The target is small ribosomal subunit protein bS20 from Planctomycetota.

Target sequence: MPNTESAKKRVRQSAERNARNLWRKRRLKSDTGDFAKAIIGGDPVVAAAEMRKAARTLDKIAATGTIHKNTAARKKSRMAAKLATLTKAK

Starting nanobody, numbered sequentially along the chain: QVQLQESGGGLVQAGGSLRLSCAASGYISDAEAMGWYRQAPGKEREFVAAIISVGFTMYADSVKGRFTISRDNAKNTVYLQMNSLKPEDTAVYYCAAVFVSSGLKTYWGQGTQVTVSS

In silico complex, binder last:
Amino acid sequence: MPNTESAKKRVRQSAERNARNLWRKRRLKSDTGDFAKAIIGGDPVVAAAEMRKAARTLDKIAATGTIHKNTAARKKSRMAAKLATLTKAK
Amino acid sequence: QVQLQESGGGLVQAGGSLRLSCAASGYISDAEAMGWYRQAPGKEREFVAAIISVGFTMYADSVKGRFTISRDNAKNTVYLQMNSLKPEDTAVYYCAAVFVSSGLKTYWGQGTQVTVSS
Repeated sequence: MPNTESAKKRVRQSAERNARNLWRKRRLKSDTGDFAKAIIGGDPVVAAAEMRKAARTLDKIAATGTIHKNTAARKKSRMAAKLATLTKAK
Repeated sequence: QVQLQESGGGLVQAGGSLRLSCAASGYISDAEAMGWYRQAPGKEREFVAAIISVGFTMYADSVKGRFTISRDNAKNTVYLQMNSLKPEDTAVYYCAAVFVSSGLKTYWGQGTQVTVSS
């Protein structure tokens, strides 16, 4: 009987963690989409603000273990490189 | 409503220096990013510099090494130190700010004239 209650607790806790991870992944997708739109719009100050927003979400997701720290670092580096293209003379 | 107040523009000889300031007013205490743009007569507005934090700044290639952007986060104020000014730097300089509380809407100052004589 103790094993049955422990098993029910583990299932509930796993479902809660999965829901939070999914919500965080959806937020990241929204933030990275906002950054991509800002890059297309060509405004460096707006794009810098959107990058900061997406970087905060990446850091939070990496801290929860939803993605690896190296994945978060690579995505931030790629955003910074895209942002740098907006500072070049046309 | 957020208002941006610019100061520090004027007339200066080539090789001289100017410092521009832009302060945000209203209830918004932090800007997500701030920066400077400029527009010379008959030309499109162009990016000059942006700052997110003390350690993250961006410059147009034409001003790197001569201009320095900085900010006082407590005052929501951004500064542009312009050294080694050239006649080609003559333009109206506009402050821009993006605030998280405004849904990342961009706010613009009215502009300040910088004129560099040879």

All structures and binding outcomes here are computed, not measured.

## Trial 1: CDR3

Q: What does p.Val100Thr/p.Thr106Ala do to the starting nanobody?

A: The predicted effect is positive, and this becomes the parent sequence. Binder position 100 has no steady target contact before or after, and position 106 only grazes target Val46, so contacts do not explain the gain.

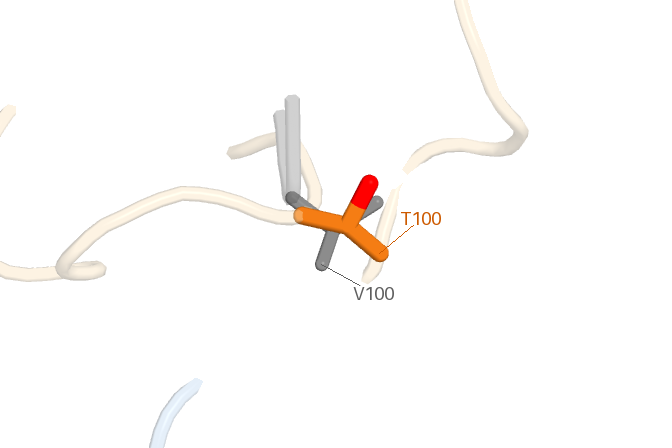
p.Val100Thr, with no target residue near enough to draw; close-ups show old side chains gray, new ones orange and target residues blue. In every panel, a dashed line is a polar contact in that particular model; some don't hold up in repeat predictions, and the text doesn't count them.

## Trial 2: CDR1 and CDR2

Q: How does p.Glu32Leu/p.Ile52Trp fare?

A: It ranks far worse, with no reliable pose, and is dropped. In the parent sequence, Glu32 forms salt bridges with target Arg52 and Arg56, while Ile52 rests against target Ala48 and Arg52. Leucine cannot pair charges, and tryptophan may be too bulky.

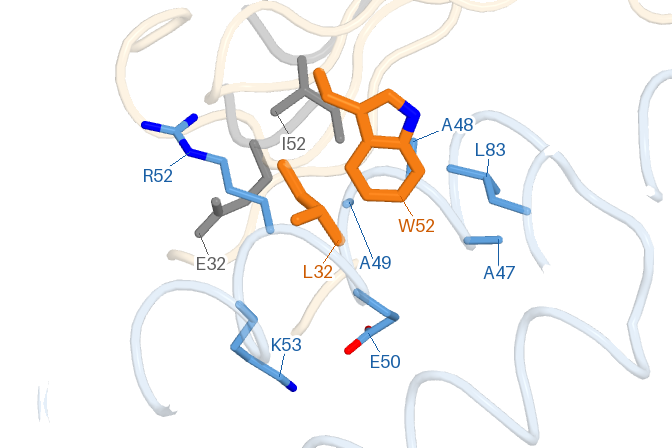
p.Glu32Leu/p.Ile52Trp laid onto the parent's pose, near target Ala48, Ala49 and Arg52.

## Trial 3: Positions 33 and 56

Q: What follows from p.Ala33Val/p.Phe56Tyr?

A: It is expected to reduce affinity and is not kept. Val33 adds target Val45 to alanine's contacts with Ala48 and Ala49, but binder Glu32 loses target Ala49. Phe56 nestles against target Met51, Ala80 and Leu83, whereas Tyr56 merely brushes Leu83. Its hydroxyl may suit this nonpolar patch poorly.

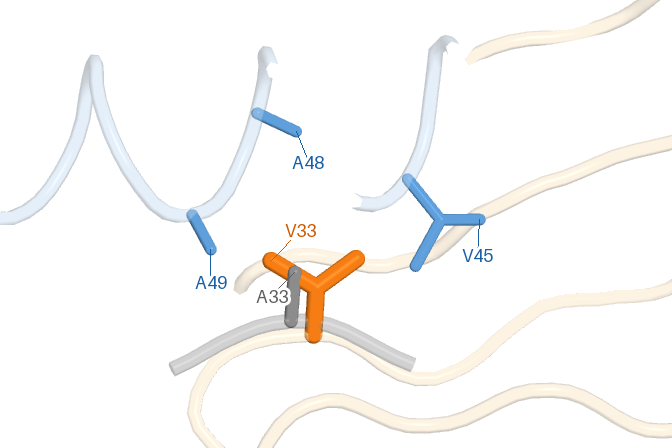
p.Ala33Val beside target Val45, Ala48 and Ala49.

## Trial 4: CDR2 and CDR3

Q: Where does p.Ile52Thr/p.Leu104Met land?

A: It comes out ahead in the prediction, and both mutations join the parent sequence. The smaller Thr52 retains target Ala48 and Arg52. Leu104 touches target Ala38 and Glu50; flexible Met104 lies along Ala49, Glu50 and Lys53. Target Arg52 gains contact with binder Val54 but loses its salt bridge to Glu32. Either mutation could supply the benefit.

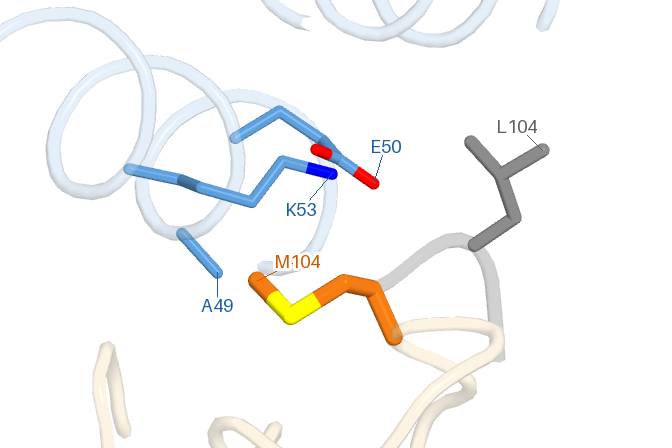
p.Leu104Met with target Ala49, Glu50 and Lys53, the old binder laid onto the new pose.

## Trial 5: Positions 52 and 96

Q: What happens with p.Thr52Val/p.Ala96Pro?

A: The predicted effect is strongly negative, so the parent sequence stays. Val52 keeps threonine's contacts, Pro96 presses on target Val45, which alanine only grazes, and Glu32 regains its bridge to target Arg52. However, framework Tyr37 loses its hydrogen bond to the target's Val45 backbone, and binder Val54 and Met104 lose target Arg52 and Lys53, respectively. Proline may distort the base of CDR3.

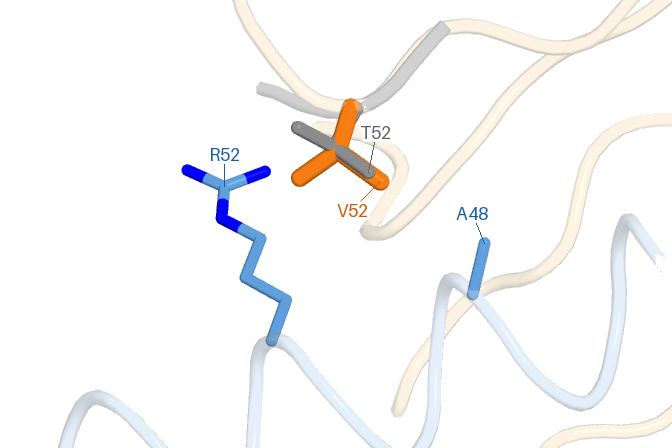
p.Thr52Val beside target Ala48 and Arg52.

## Trial 6: CDR1

Q: How does p.Glu32Phe/p.Ala33Gln compare?

A: It falls far behind in the prediction, yields no dependable pose and is discarded. Phenylalanine cannot reproduce Glu32's salt bridge with target Arg56, and glutamine probably needs more room than Ala33 has against target Ala48 and Ala49.

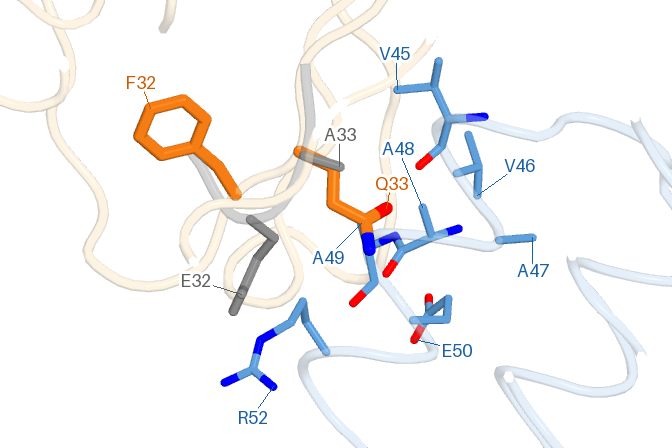
p.Glu32Phe/p.Ala33Gln laid onto the parent's pose, near target Ala48, Ala49 and Arg52.

## Trial 7: Positions 32 and 56

Q: What is the effect of p.Glu32Ile/p.Phe56Trp?

A: The variant ranks worse and is set aside. Ile32 keeps target Ala49 and adds Arg52 and Lys53, but gives up the Arg56 salt bridge. Trp56 retains target Met51 and Leu83 while losing Ala80. Added packing may not repay the lost charge pair, though the larger ring could also be responsible.

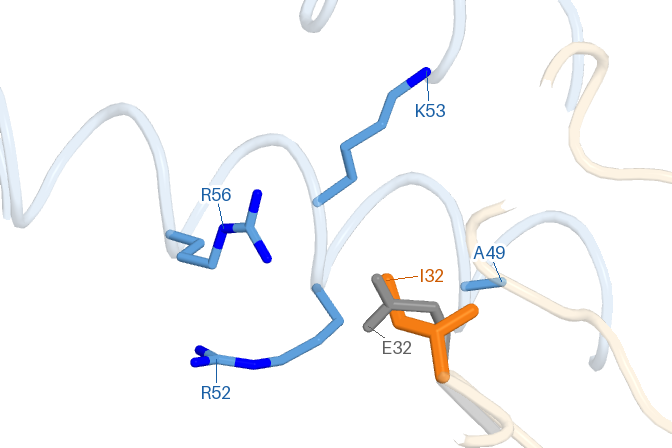
p.Glu32Ile with target Ala49, Arg52, Lys53 and Arg56.

## Trial 8: Positions 54 and 98

Q: What does p.Val54Glu/p.Val98Trp bring?

A: It is expected to reduce affinity sharply, no trustworthy pose emerges, and neither mutation is kept. Binder Val54 leans on target Arg52, and Val98 fits against target Val45, Val46 and Ala49. Glutamate could in principle pair with arginine, so crowding by tryptophan is the likelier, though unproven, cause.

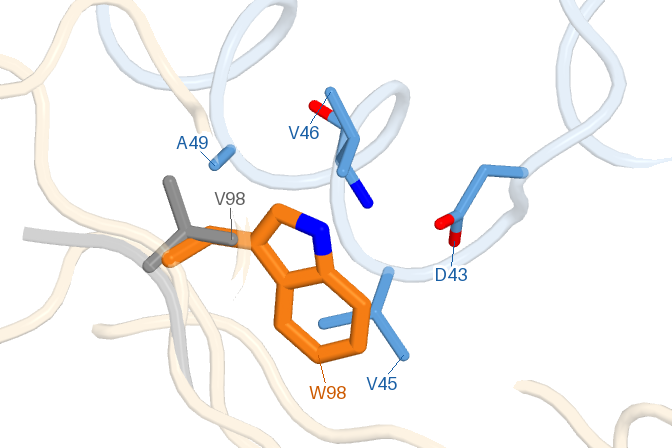
p.Val98Trp laid onto the parent's pose, near target Asp43, Val45, Val46 and Ala49.

## Trial 9: Positions 58 and 104

Q: How does p.Met58Thr/p.Met104Arg perform?

A: The predicted effect is about neutral, and the parent sequence stands. Thr58 keeps methionine's contacts with target Leu83 and Thr87 and hydrogen-bonds to the latter. Arg104 trades target Ala49 and Lys53 for Lys37 and Val46, and forms a salt bridge with target Asp34. Repulsion from Lys37, and binder Val98's loss of target Val45, may offset these gains.

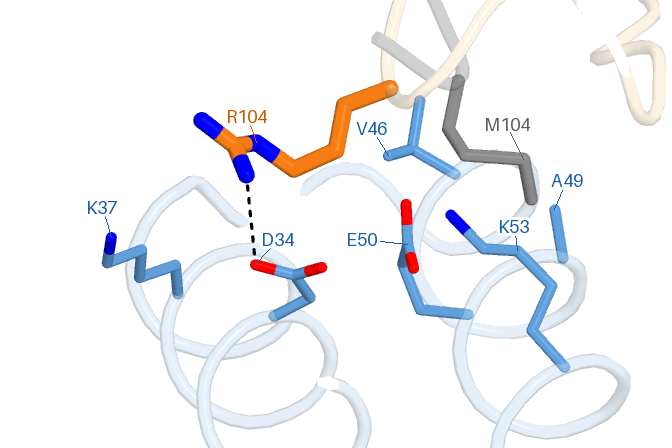
p.Met104Arg with target Asp34, Lys37, Val46 and Glu50.

## Trial 10: Positions 32 and 58

Q: What comes of p.Glu32Asp/p.Met58Leu?

A: It is expected to enhance affinity and becomes the parent sequence. The shorter Asp32 preserves the salt bridge to target Arg56 and contact with Ala49, and now also lies against Arg52. Leu58 adds target Ala84 to Leu83 and Thr87. Either closer fit may outweigh binder Phe56 losing target Leu83 and Met104 losing target Lys53.

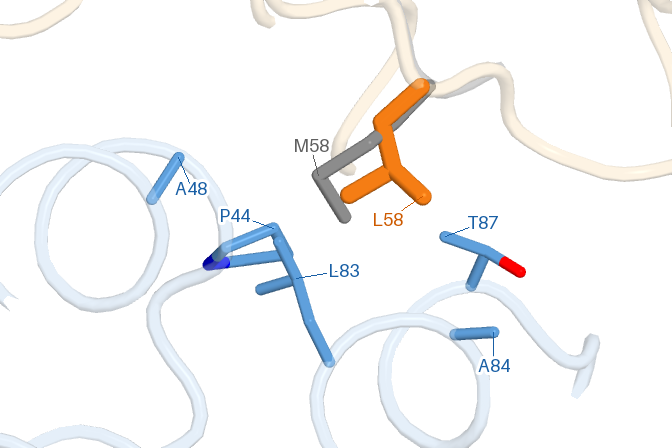
p.Met58Leu with target Leu83, Ala84 and Thr87.

## Trial 11: CDR1 and CDR2

Q: Where does p.Asp32Gln/p.Leu58Arg rank?

A: It ranks far worse and is dropped. The nanobody takes a different pose, with Gln32 on target Thr87 and Arg58 hydrogen-bonding to the backbone of target Thr85 and Leu86. Neutralizing position 32 while charging nonpolar position 58 plausibly undermines the original arrangement.

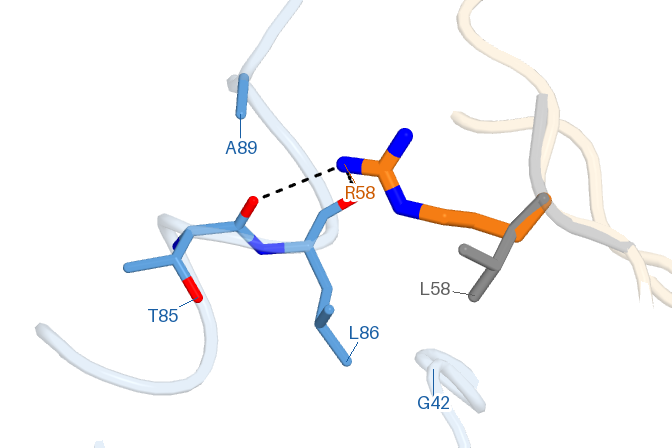
p.Leu58Arg with target Thr85 and Leu86, the old binder laid onto the new pose.

## Trial 12: Positions 59 and 100

Q: What does p.Tyr59His/p.Thr100Ile change?

A: It comes out behind in the prediction and is not retained. Binder position 59 only skims target Thr87 either way. Thr100 by now touches target Ala49 and Lys53, but Ile100 keeps only Lys53. Framework Phe47 loses target Val45 and Thr87, which may cost more than binder Asp61 gains by hydrogen-bonding to Thr87.

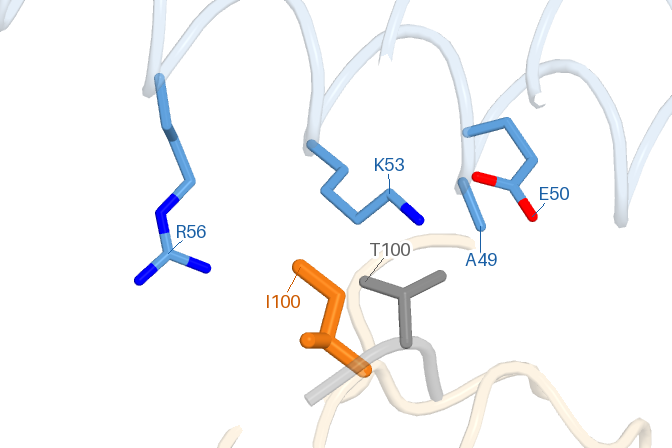
p.Thr100Ile near target Ala49 and Lys53.

## Trial 13: Positions 35 and 53

Q: How does p.Gly35Arg/p.Ser53Gly turn out?

A: The predicted effect is heavily negative, with no convincing pose, so the parent sequence remains. Binder Gly35 just reaches target Val45, and Ser53 just reaches target Arg52. Arginine probably lacks room beside Val45, while the new glycine may loosen CDR2.

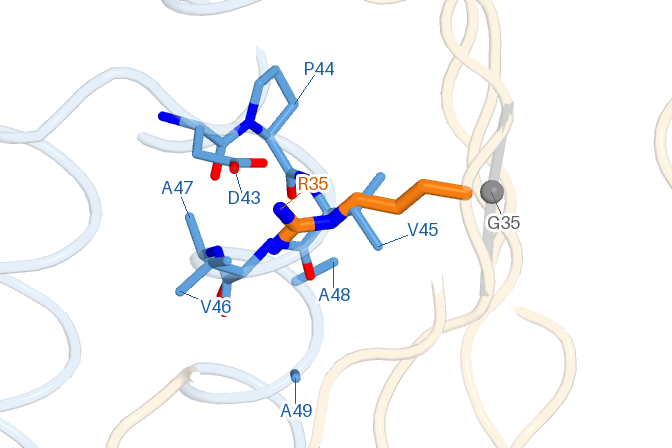
p.Gly35Arg laid onto the parent's pose, near target Asp43, Pro44 and Val45.

## Trial 14: CDR2

Q: What results from p.Ser53Asp/p.Tyr59Phe?

A: It ranks about level and is not adopted. Asp53 turns serine's faint contact into salt bridges with target Arg52 and Arg56, while Phe59, like tyrosine, hardly meets target Thr87. Binder Thr52 loses target Ala48. Exposed charge pairs compete with water, which may limit their value here.

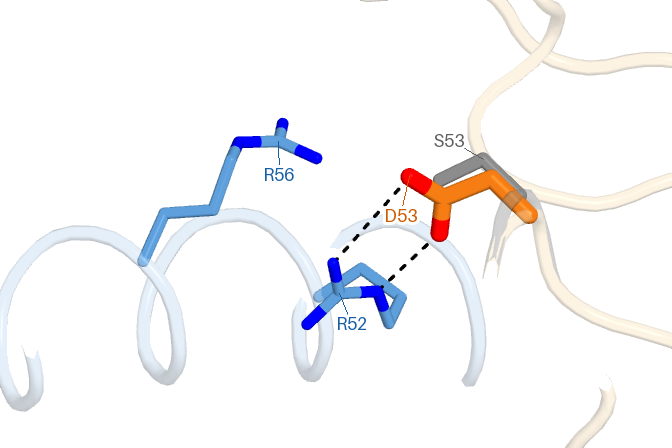
p.Ser53Asp with target Arg52 and Arg56.

## Trial 15: Positions 56 and 104

Q: How does p.Phe56Glu/p.Met104Phe do?

A: A large drop in affinity is expected, and the variant is discarded. The pose shifts: binder position 56 leaves target Met51 and Ala80 and scarcely reaches Asp34 and Lys37, while position 104 moves from target Val46 to Phe35, Met79 and Lys82. Replacing a ring with a charge at a nonpolar patch may drive the shift.

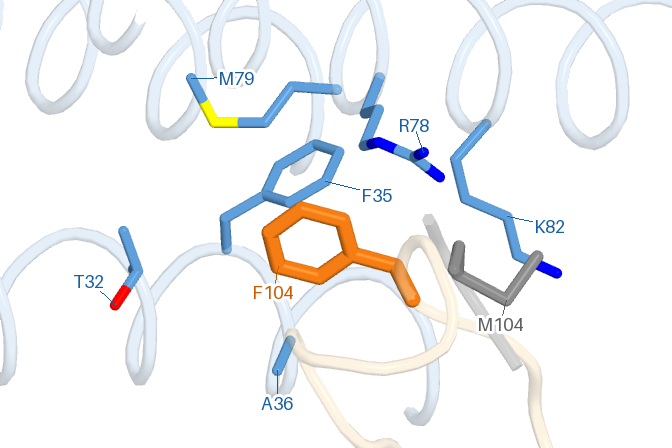
p.Met104Phe with target Phe35, Met79 and Lys82, the old binder laid onto the new pose.

## Trial 16: CDR1

Q: What happens with p.Ala33Val/p.Met34Val?

A: It ranks worse, leaving the parent sequence unchanged. Val33 again adds target Val45, while Val34 loses methionine's slight touch there. Binder Tyr37 loses its hydrogen bond to the Val45 backbone, Val98 loses Val45, and Thr52 loses target Ala48. Valine at 33 may displace its neighbors, though neither trial tests it alone.

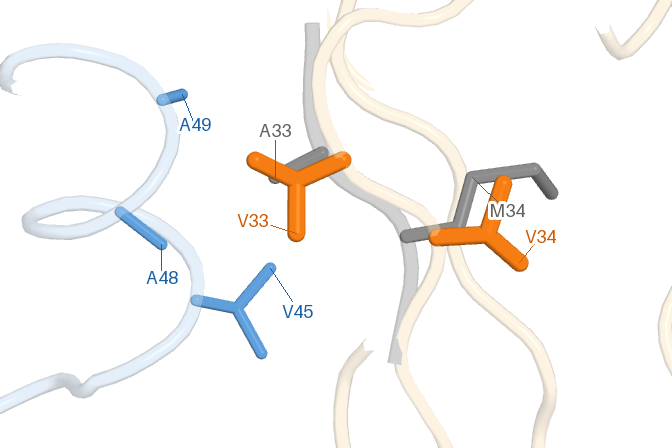
p.Ala33Val/p.Met34Val near target Val45, Ala48 and Ala49.

## What the target wants

The best design comes from trial 10 and carries p.Glu32Asp/p.Ile52Thr/p.Met58Leu/p.Val100Thr/p.Leu104Met/p.Thr106Ala. It ranks far better than the start, with a confidently predicted interface.

Final sequence: QVQLQESGGGLVQAGGSLRLSCAASGYISDADAMGWYRQAPGKEREFVAAITSVGFTLYADSVKGRFTISRDNAKNTVYLQMNSLKPEDTAVYYCAAVFTSSGMKAYWGQGTQVTVSS

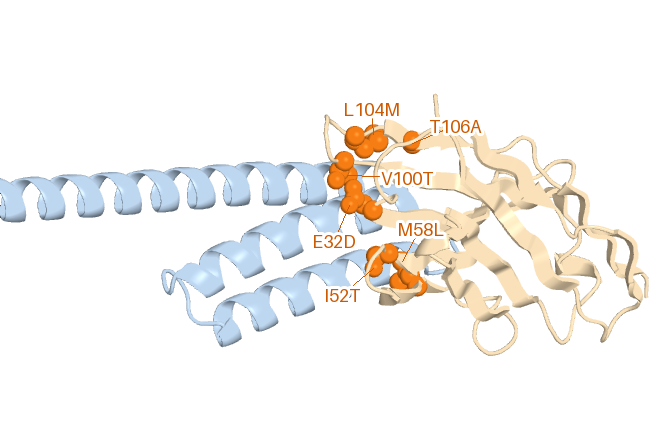
The final complex, target pale blue and binder pale orange, with side chains that differ from the start as orange spheres.

The predictions favor close, mostly nonpolar cover of the target helix around Val45, Ala48 and Ala49: small Gly35, Ala33 and Ala50, compact Thr52, Val98 and Thr100, and flexible Met104. Framework Tyr37 hydrogen-bonds to target Asp43 and the Val45 backbone, and Phe47 covers target Pro44, Val45 and Thr87.

They also favor phenylalanine at binder position 56 against target Met51 and Ala80, leucine at 58 against target Leu83, Ala84 and Thr87, and an acid at 32 facing target Arg56. Binder Asp61 pairs with target Lys88, but further salt bridges from positions 53 or 104 bring no net predicted gain.

Because mutations come in pairs, individual effects remain uncertain. With that limit, the predictions argue against removing the acid at binder position 32, adding bulk at 33, 35, 52 or 98, placing proline at 96, and putting charge at 56 or 58.